# Fitting a nanobody to a nitrate reductase chaperone

A helical surface that mixes oily side chains with charged and polar ones poses a chemical problem: a binder must shield the first kind from water without leaving the others short of partners. Here that surface belongs to a nitrate reductase molybdenum cofactor assembly chaperone from Chloroflexota.

Target sequence: MNQDIVGRLYASFADLLSYPAPSIFDQADDCLAQLQDLCPEAVSAFEHFLRGLRQCELEKLMELYTTTFDMQPVCYPYIGYQLFGESYKRGALMAQLNETYRAFGFLAERELPDHIAVTLRFLGLDAANREGEFCQSLLRSGLIPALEKMIQPFGAESENPYFWLLIALQRFLVQIAEKEFDHAR

Starting nanobody: EVQLVESGGGLVQPGGSLRLSCAASGFTFSVLFVIGWVRRAPGKGEELVARIDLSDDETYYADSVKGRFTISADISKNTAYLQMNSLRVEDTAVYYCARLLPRGPSDFVPGIWGQGTLVTVSS

Computed backbone of the complex, before any changes:
Amino acid sequence: MNQDIVGRLYASFADLLSYPAPSIFDQADDCLAQLQDLCPEAVSAFEHFLRGLRQCELEKLMELYTTTFDMQPVCYPYIGYQLFGESYKRGALMAQLNETYRAFGFLAERELPDHIAVTLRFLGLDAANREGEFCQSLLRSGLIPALEKMIQPFGAESENPYFWLLIALQRFLVQIAEKEFDHAR
Amino acid sequence: EVQLVESGGGLVQPGGSLRLSCAASGFTFSVLFVIGWVRRAPGKGEELVARIDLSDDETYYADSVKGRFTISADISKNTAYLQMNSLRVEDTAVYYCARLLPRGPSDFVPGIWGQGTLVTVSS
Repeated sequence: MNQDIVGRLYASFADLLSYPAPSIFDQADDCLAQLQDLCPEAVSAFEHFLRGLRQCELEKLMELYTTTFDMQPVCYPYIGYQLFGESYKRGALMAQLNETYRAFGFLAERELPDHIAVTLRFLGLDAANREGEFCQSLLRSGLIPALEKMIQPFGAESENPYFWLLIALQRFLVQIAEKEFDHAR
Repeated sequence: EVQLVESGGGLVQPGGSLRLSCAASGFTFSVLFVIGWVRRAPGKGEELVARIDLSDDETYYADSVKGRFTISADISKNTAYLQMNSLRVEDTAVYYCARLLPRGPSDFVPGIWGQGTLVTVSS
């Protein structure tokens, strides 16, 4: 069914926050179209991301991704690291993520379980599971606070397109969290 | 069956102490959880009495109980506690344990909660 537009947006953000492939340009256009309908609050930031993205050849984007998230990164893309650093609590979170992924038949291929793209893809997996106790906490107490910390190293007016992608994601996640409370009333 | 189960309520004289417990059943605590105690006095609305954020062990107390009540949690036992000292008649209420969900910076709503435990402070 086409009921899981939210899940598709989670997956789209996960794709855009993964190492760039040639499909990124089409994926970004598709994501904007879905945001315009579901989450207008994120559109302005996402359009900023798109303008920066379209000024780059793929090879430049690969270099930018690496310097942003991977080698000597501006921004560490690991939720547990952002929340807890290298600590026992990060280890506990990663263990719980792995247990949860296994229970839902999800596999974090070649990446640590607390990578932001992995967690977003997991949350896109099944609408019913986003209402579960752990997944509610993963959104509200994991992703949203970690993302706030991920954004800070860029500065307020960064020209890095990935900064604007993270702002758009932040607005999307906050809106989803608020809609779920309004529905529960 | 996912639930929180409170215990430890009862009748106590002013100045006395009680310790409430809140045990998770059907799920486990996470370092991502915020656990709180909410009370409802007769004829009154709900008041968040205390909360603990398991990610950093930070606590919050309502002004009405600060210095008298202490919240704690043991993740390994899936249990949270509220130590209540120097009890007053005004503390008489049904006390609910809740897993709290952040809605905004200082705005929390209960996720799951138990059926409550009655605390009566009376001479």

All structures and effects here are computed, and none comes from a measurement. Each round makes swaps in the template, the best design so far. Numbering runs sequentially along each chain, with no antibody scheme.

## Polar contacts of the binding loops

What does S30N+P102R do, given that binder Ser30 hydrogen-bonds to target Gln96 and binder Pro102 rests against target Arg140? Predicted affinity falls sharply. No reliable binding pose emerges, so contacts cannot show which swap is responsible.

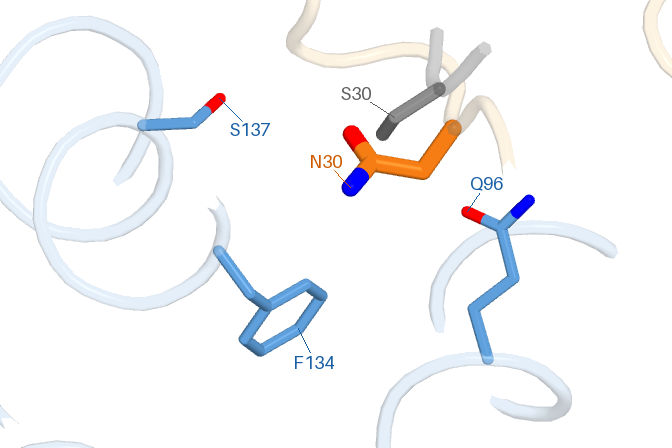
S30N near target Gln96, Phe134 and Ser137, with the old side chain gray, the new one orange and target residues blue. Here and below, any dashes link polar atoms that lie close in one sampled model; the discussion ignores those that don't recur across predictions.

How does F29Y+S30A fare, when binder Phe29 grazes target Gln96 and binder Ser30 bonds to it? The predicted effect is negative. The pose is uncertain, though losing the serine hydroxyl is a plausible cost.

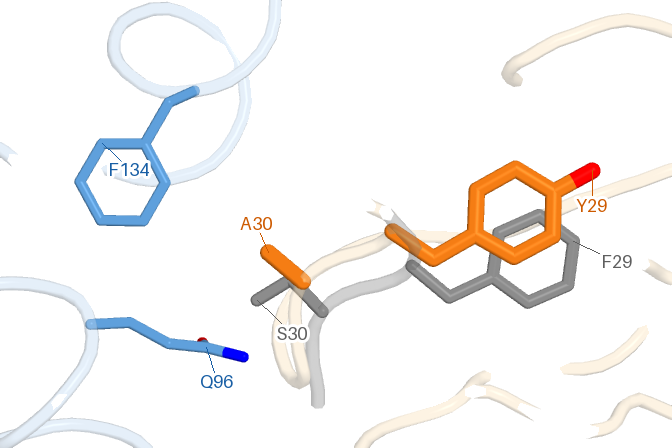
F29Y+S30A beside target Gln96 and Phe134.

What about S55N+I112L? Binder Ser55 touches target Phe84 and shares a backbone hydrogen bond with target Lys89, while binder Ile112 lies against target Glu133. The pair is expected to reduce affinity. Without a dependable model of the complex, the cause stays open.

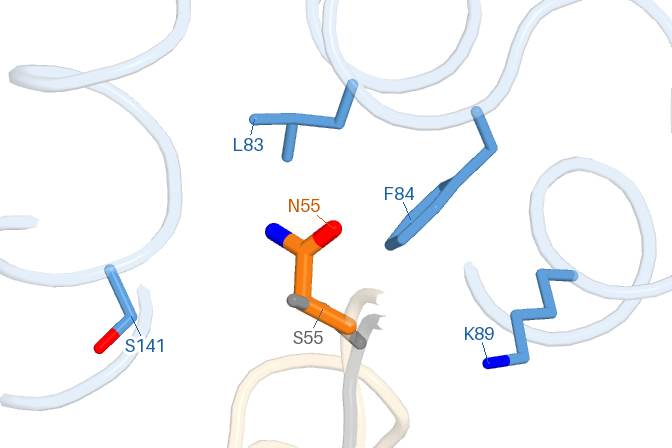
S55N among target Leu83, Phe84, Lys89 and Ser141.

## CDR2 and the CDR3 flank

What follows from S55Q+V109Y, which replaces that same serine and the binder valine touching target Phe181? Predicted affinity rises, and this design becomes the template. Binder Gln55 keeps the serine's contacts and adds a hydrogen bond to the backbone of target Ser141. Binder Tyr109 holds target Phe181 and bonds to target Arg140, while binder Arg103 gains a salt bridge to target Glu178. Longer side chains probably help by reaching new partners, though neither swap is tested alone.

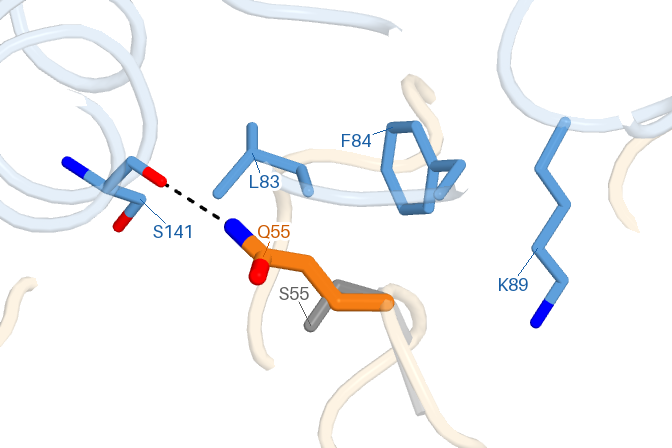
S55Q among target Leu83, Phe84, Lys89 and Ser141.

Where does R99L+P102R lead? Binder Arg99 forms a salt bridge with target Glu133 and hydrogen bonds to its backbone and to target Ser137. Binder Pro102 meets target Arg140 through packing and a backbone bond. The pair is predicted to be helpful and is carried forward. Binder Leu99 simply leans on target Glu133, and binder Arg102 keeps the proline's contacts. Perhaps the polar bonds at position 99 do not repay the cost of stripping water from an arginine.

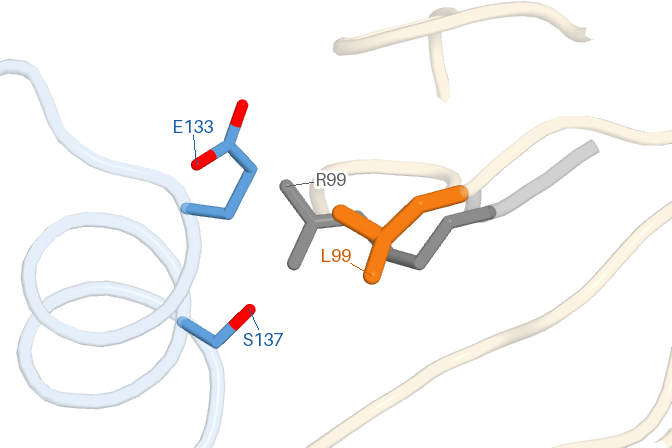
R99L beside target Glu133 and Ser137.

What comes of R103I+I112R, where binder Arg103 contacts target Glu178 and Phe181, and binder Ile112 touches target Glu133? These swaps are expected to enhance affinity, and both join the template. Binder Ile103 gives up the salt bridge but stays on target Phe181, binder Arg112 forms a salt bridge with target Glu133, and binder Tyr109 loses target Arg140. A nonpolar group by the aromatic ring and a positive charge by the acid may together outweigh the losses.

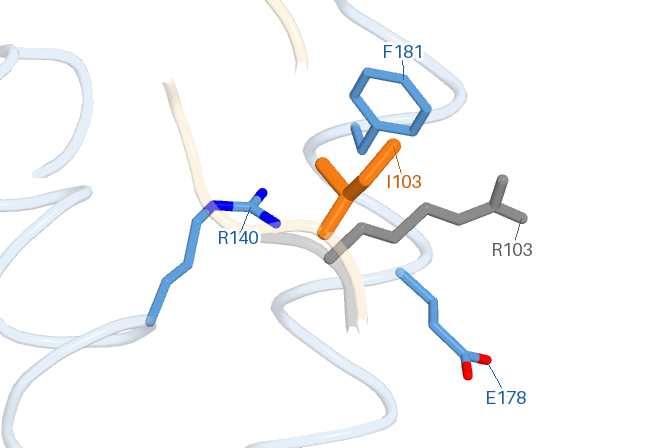
R103I near target Arg140, Glu178 and Phe181.

## CDR1 and the hydrophobic patch

What happens with T28L+L32T? Binder Thr28 hydrogen-bonds to target Gln96, and binder Leu32 nestles among target Leu93, Phe134, Ser137 and Leu138. The predicted effect is strongly negative, and the binder cannot be placed with confidence. Threonine may be too short and polar for this patch, and leucine at 28 cannot make a side-chain hydrogen bond.

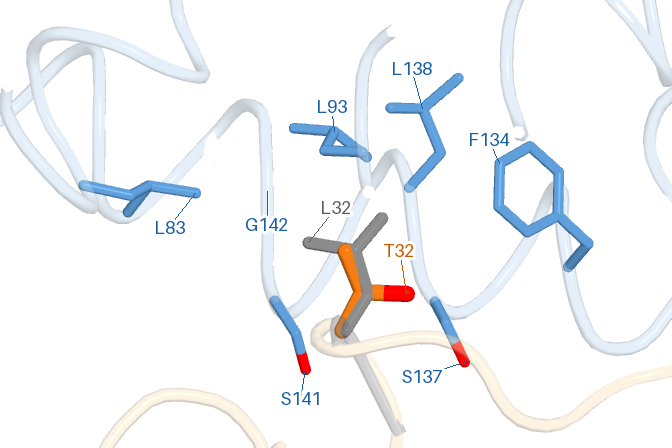
L32T laid onto the earlier pose, near target Leu93, Phe134, Ser137 and Leu138.

And F29M+L32D, which changes that same leucine and the binder phenylalanine brushing target Gln96? Predicted affinity falls steeply, again with no trustworthy pose. Burying a carboxylate among oily groups is costly, so both rounds are consistent with a need for a hydrophobic residue at 32.

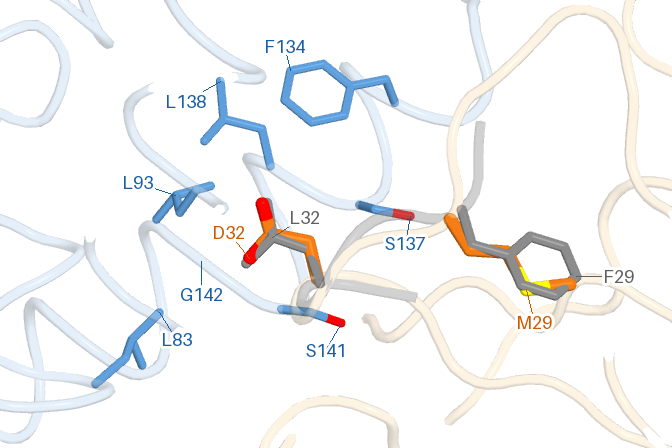
F29M+L32D laid onto the earlier pose, near target Leu93, Phe134 and Leu138.

How does the site respond to V31F+L54Y? Binder Val31 sits against target Phe84, Lys89 and Leu93, and binder Leu54 shares a backbone bond with that lysine. The pair is predicted to be very harmful. Binder Phe31 trades target Leu93 for Tyr88 and Ala92. Binder Tyr54 keeps its backbone bond, but neighbouring Gln55 loses its own to target Lys89, suggesting that the added bulk displaces the loops.

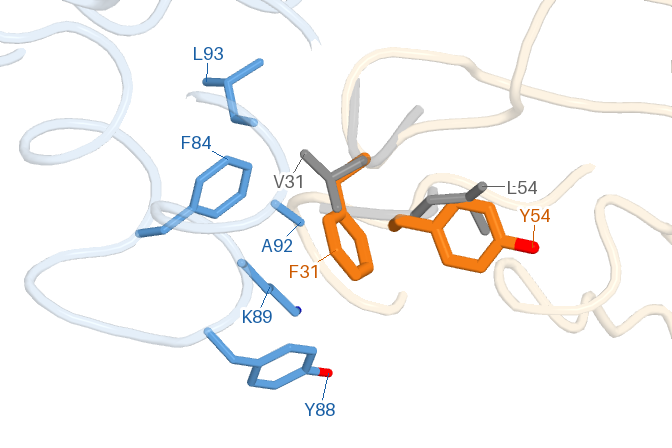
V31F+L54Y with target Phe84, Tyr88, Lys89, Ala92 and Leu93.

## The surface from target Glu133 to Phe181

What does L99F+L101W change, given that these binder leucines touch target Glu133 and Arg140, respectively? It is predicted to be harmless but brings no clear gain, so the template stays. Binder Phe99 keeps the leucine's contact, while binder Trp101 bonds to target Glu133 and spreads over target Gln136, Arg140, Phe181 and Ala184. Binder Arg112 loses its salt bridge, which may cancel the benefit.

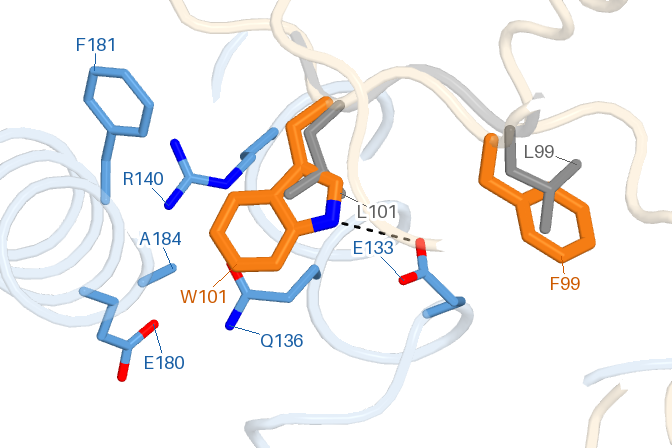
L99F+L101W with target Glu133, Gln136, Arg140 and Phe181.

What is the effect of F33S+I103M, when binder Phe33 covers target Phe134 and Ser137, and binder Ile103 meets target Phe181? It is expected to reduce affinity greatly. Binder Met103 still reaches the target ring, whereas binder Ser33 finds no stable partner, making lost aromatic packing the likelier cause.

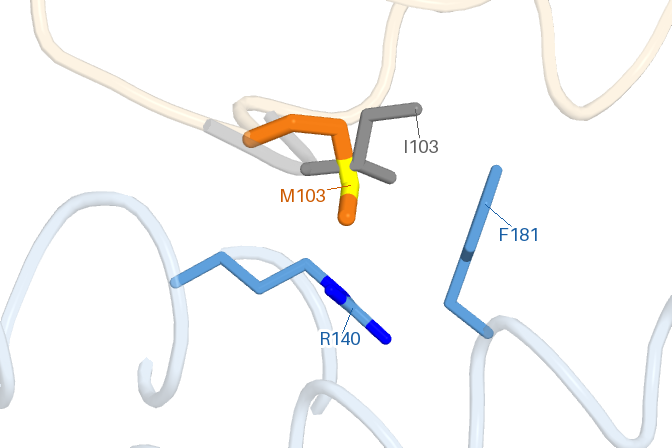
I103M beside target Arg140 and Phe181.

How does T28S+L99R turn out? In the template, binder Thr28 bonds to target Gln96 and binder Leu99 rests on target Glu133. Predicted affinity falls a long way. Binder Arg99 regains its salt bridge and its bond to target Ser137, but binder Ser28 makes no lasting contact and binder Phe33 leaves target Phe134. The restored polar bonds apparently cannot offset a loosened CDR1.

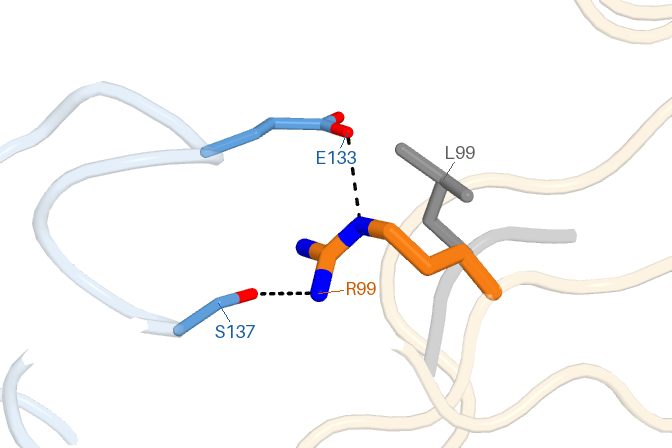
L99R beside target Glu133 and Ser137.

What of R102D+I103E, where binder Arg102 has a backbone bond with target Arg140 and binder Ile103 lies on target Phe181? The predicted effect is heavily negative. Neither acid holds on to the target, despite its positive Arg140. A carboxylate is probably a poor match for the phenylalanine ring.

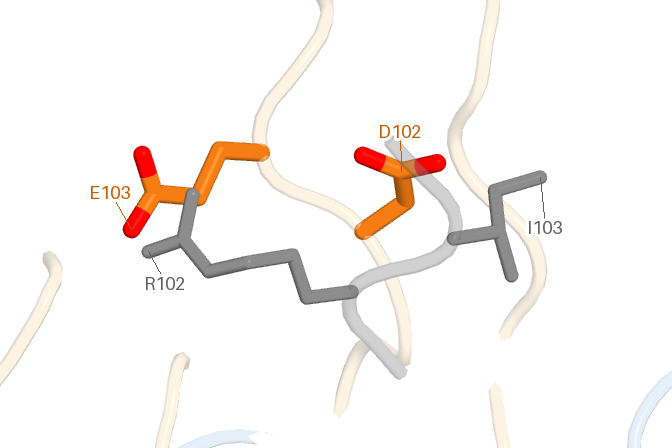
R102D+I103E, with the old binder laid onto the new pose.

## Around target Phe84, Gln96 and Phe134

What if Q55S+R112I restores two starting residues? Binder Gln55 contacts target Phe84, Lys89 and Ser141, and binder Arg112 pairs with target Glu133. The reversal is predicted to be harmful. Packing survives at both positions, but the Ser141 hydrogen bond and the salt bridge vanish, suggesting that one or both matter.

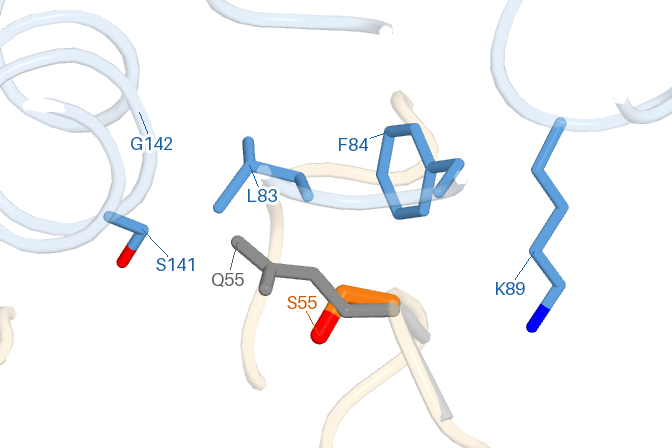
Q55S among target Phe84, Lys89 and Ser141.

What results from F29Q+S30I, with binder Phe29 skimming target Gln96 and binder Ser30 both bonding to it and touching target Phe134? Predicted affinity falls markedly. Binder Gln29 gains contact with target Ala92 and a backbone bond with target Gln96, but binder Ile30 has no steady partner. New contacts from binder Phe27 and Thr28 suggest that CDR1 shifts into a less favorable position.

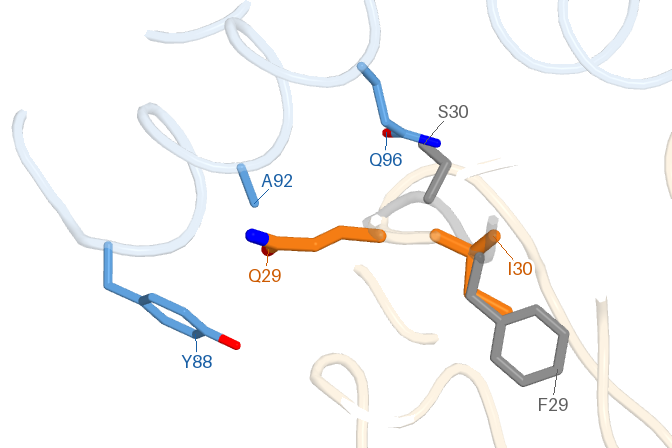
F29Q+S30I near target Tyr88, Ala92 and Gln96, with the old binder laid onto the new pose.

How about F33W+L99N, replacing the binder ring on target Phe134 and Ser137 and the binder leucine on target Glu133? The pair is expected to reduce affinity substantially. Both new residues make only glancing contact, and binder Ser30 loses target Phe134. Tryptophan may be too large to sit as phenylalanine does, while asparagine offers little nonpolar surface.

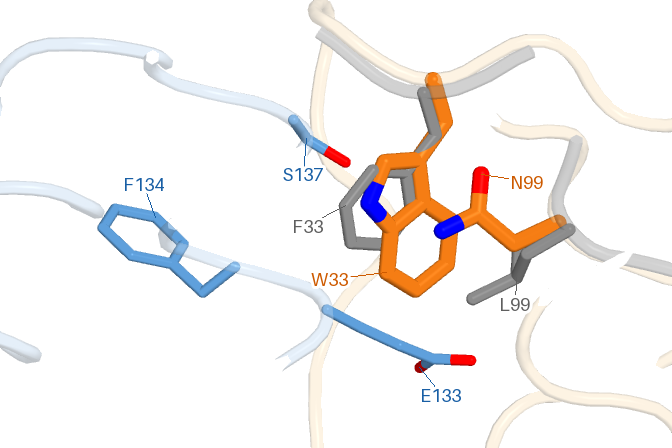
F33W+L99N with target Glu133, Phe134 and Ser137.

What does L54T+Q55L bring? Both binder residues share backbone bonds with target Lys89, and the glutamine also reaches target Phe84 and Ser141. The predicted effect is negative. Binder Thr54 keeps its bond, while binder Leu55 lies against target Leu83 and Phe84 and loses both hydrogen bonds. Extra oily contact seems an inadequate substitute.

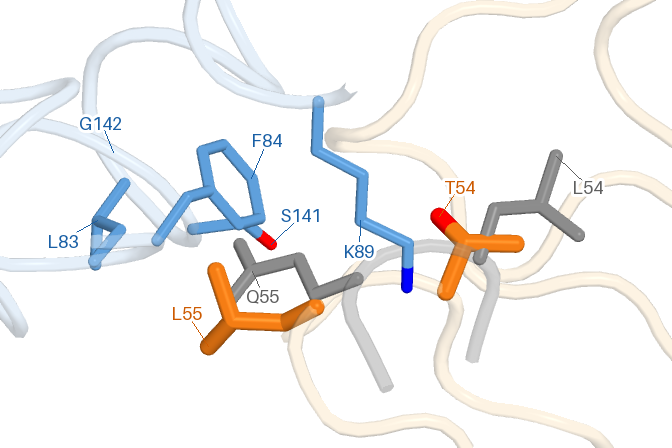
L54T+Q55L among target Leu83, Phe84, Lys89 and Ser141.

How does S30N+F33I compare, given that binder Ser30 bonds to target Gln96, binder Phe33 touches target Ser137, and both meet target Phe134? Predicted affinity falls. Binder Asn30 touches target Gln96 without a hydrogen bond, and binder Ile33 only brushes target Ser137. Neither holds target Phe134, which probably contributes to the loss.

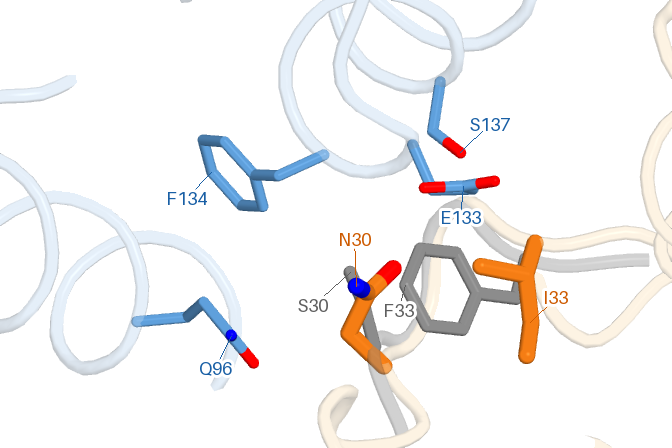
S30N+F33I with target Gln96, Glu133, Phe134 and Ser137.

## The whole interface

The best design carries S55Q+R99L+P102R+R103I+V109Y+I112R. Its predicted affinity is far above that of the start, and its interface is modelled with confidence.

Final sequence: EVQLVESGGGLVQPGGSLRLSCAASGFTFSVLFVIGWVRRAPGKGEELVARIDLQDDETYYADSVKGRFTISADISKNTAYLQMNSLRVEDTAVYYCALLLRIGPSDFYPGRWGQGTLVTVSS

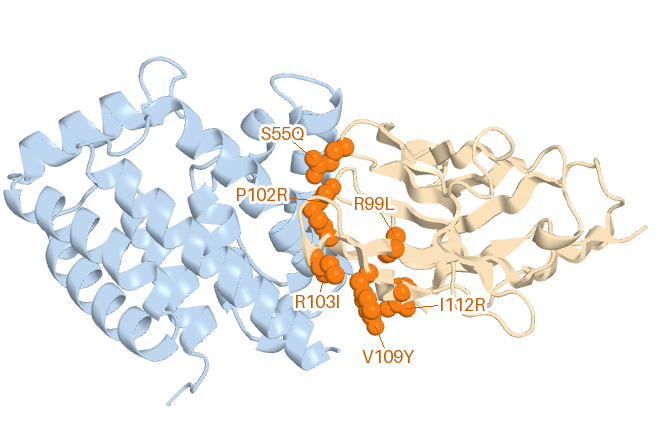
The final complex, with the target pale blue, the binder pale orange and side chains that differ from the start as orange spheres.

What does this target want from a binder? Because the swaps come in pairs, single-position preferences are inferences. The predictions favor a closely fitted hydrophobic CDR1, with binder Val31, Leu32 and Phe33 covering target Phe84, Leu93, Phe134 and Leu138. Beside them, the small hydroxyl-bearing Thr28 and Ser30 bond to target Gln96.

In CDR2, they favor a polar side chain at 55 long enough to reach the backbone of target Ser141, as glutamine is. Binder Asp57, never varied, pairs with target Lys89. In CDR3, they favor leucine at 99 and a positive charge at 112 by target Glu133, with nonpolar or aromatic groups at 103 and 109 against target Phe181.

The predictions argue against polar replacements at binder positions 32 and 33, extra bulk at 31 and 54 together, acids at 102 and 103, and giving up the serine at 30. Additional contacts do not by themselves raise predicted affinity, especially when they displace existing ones.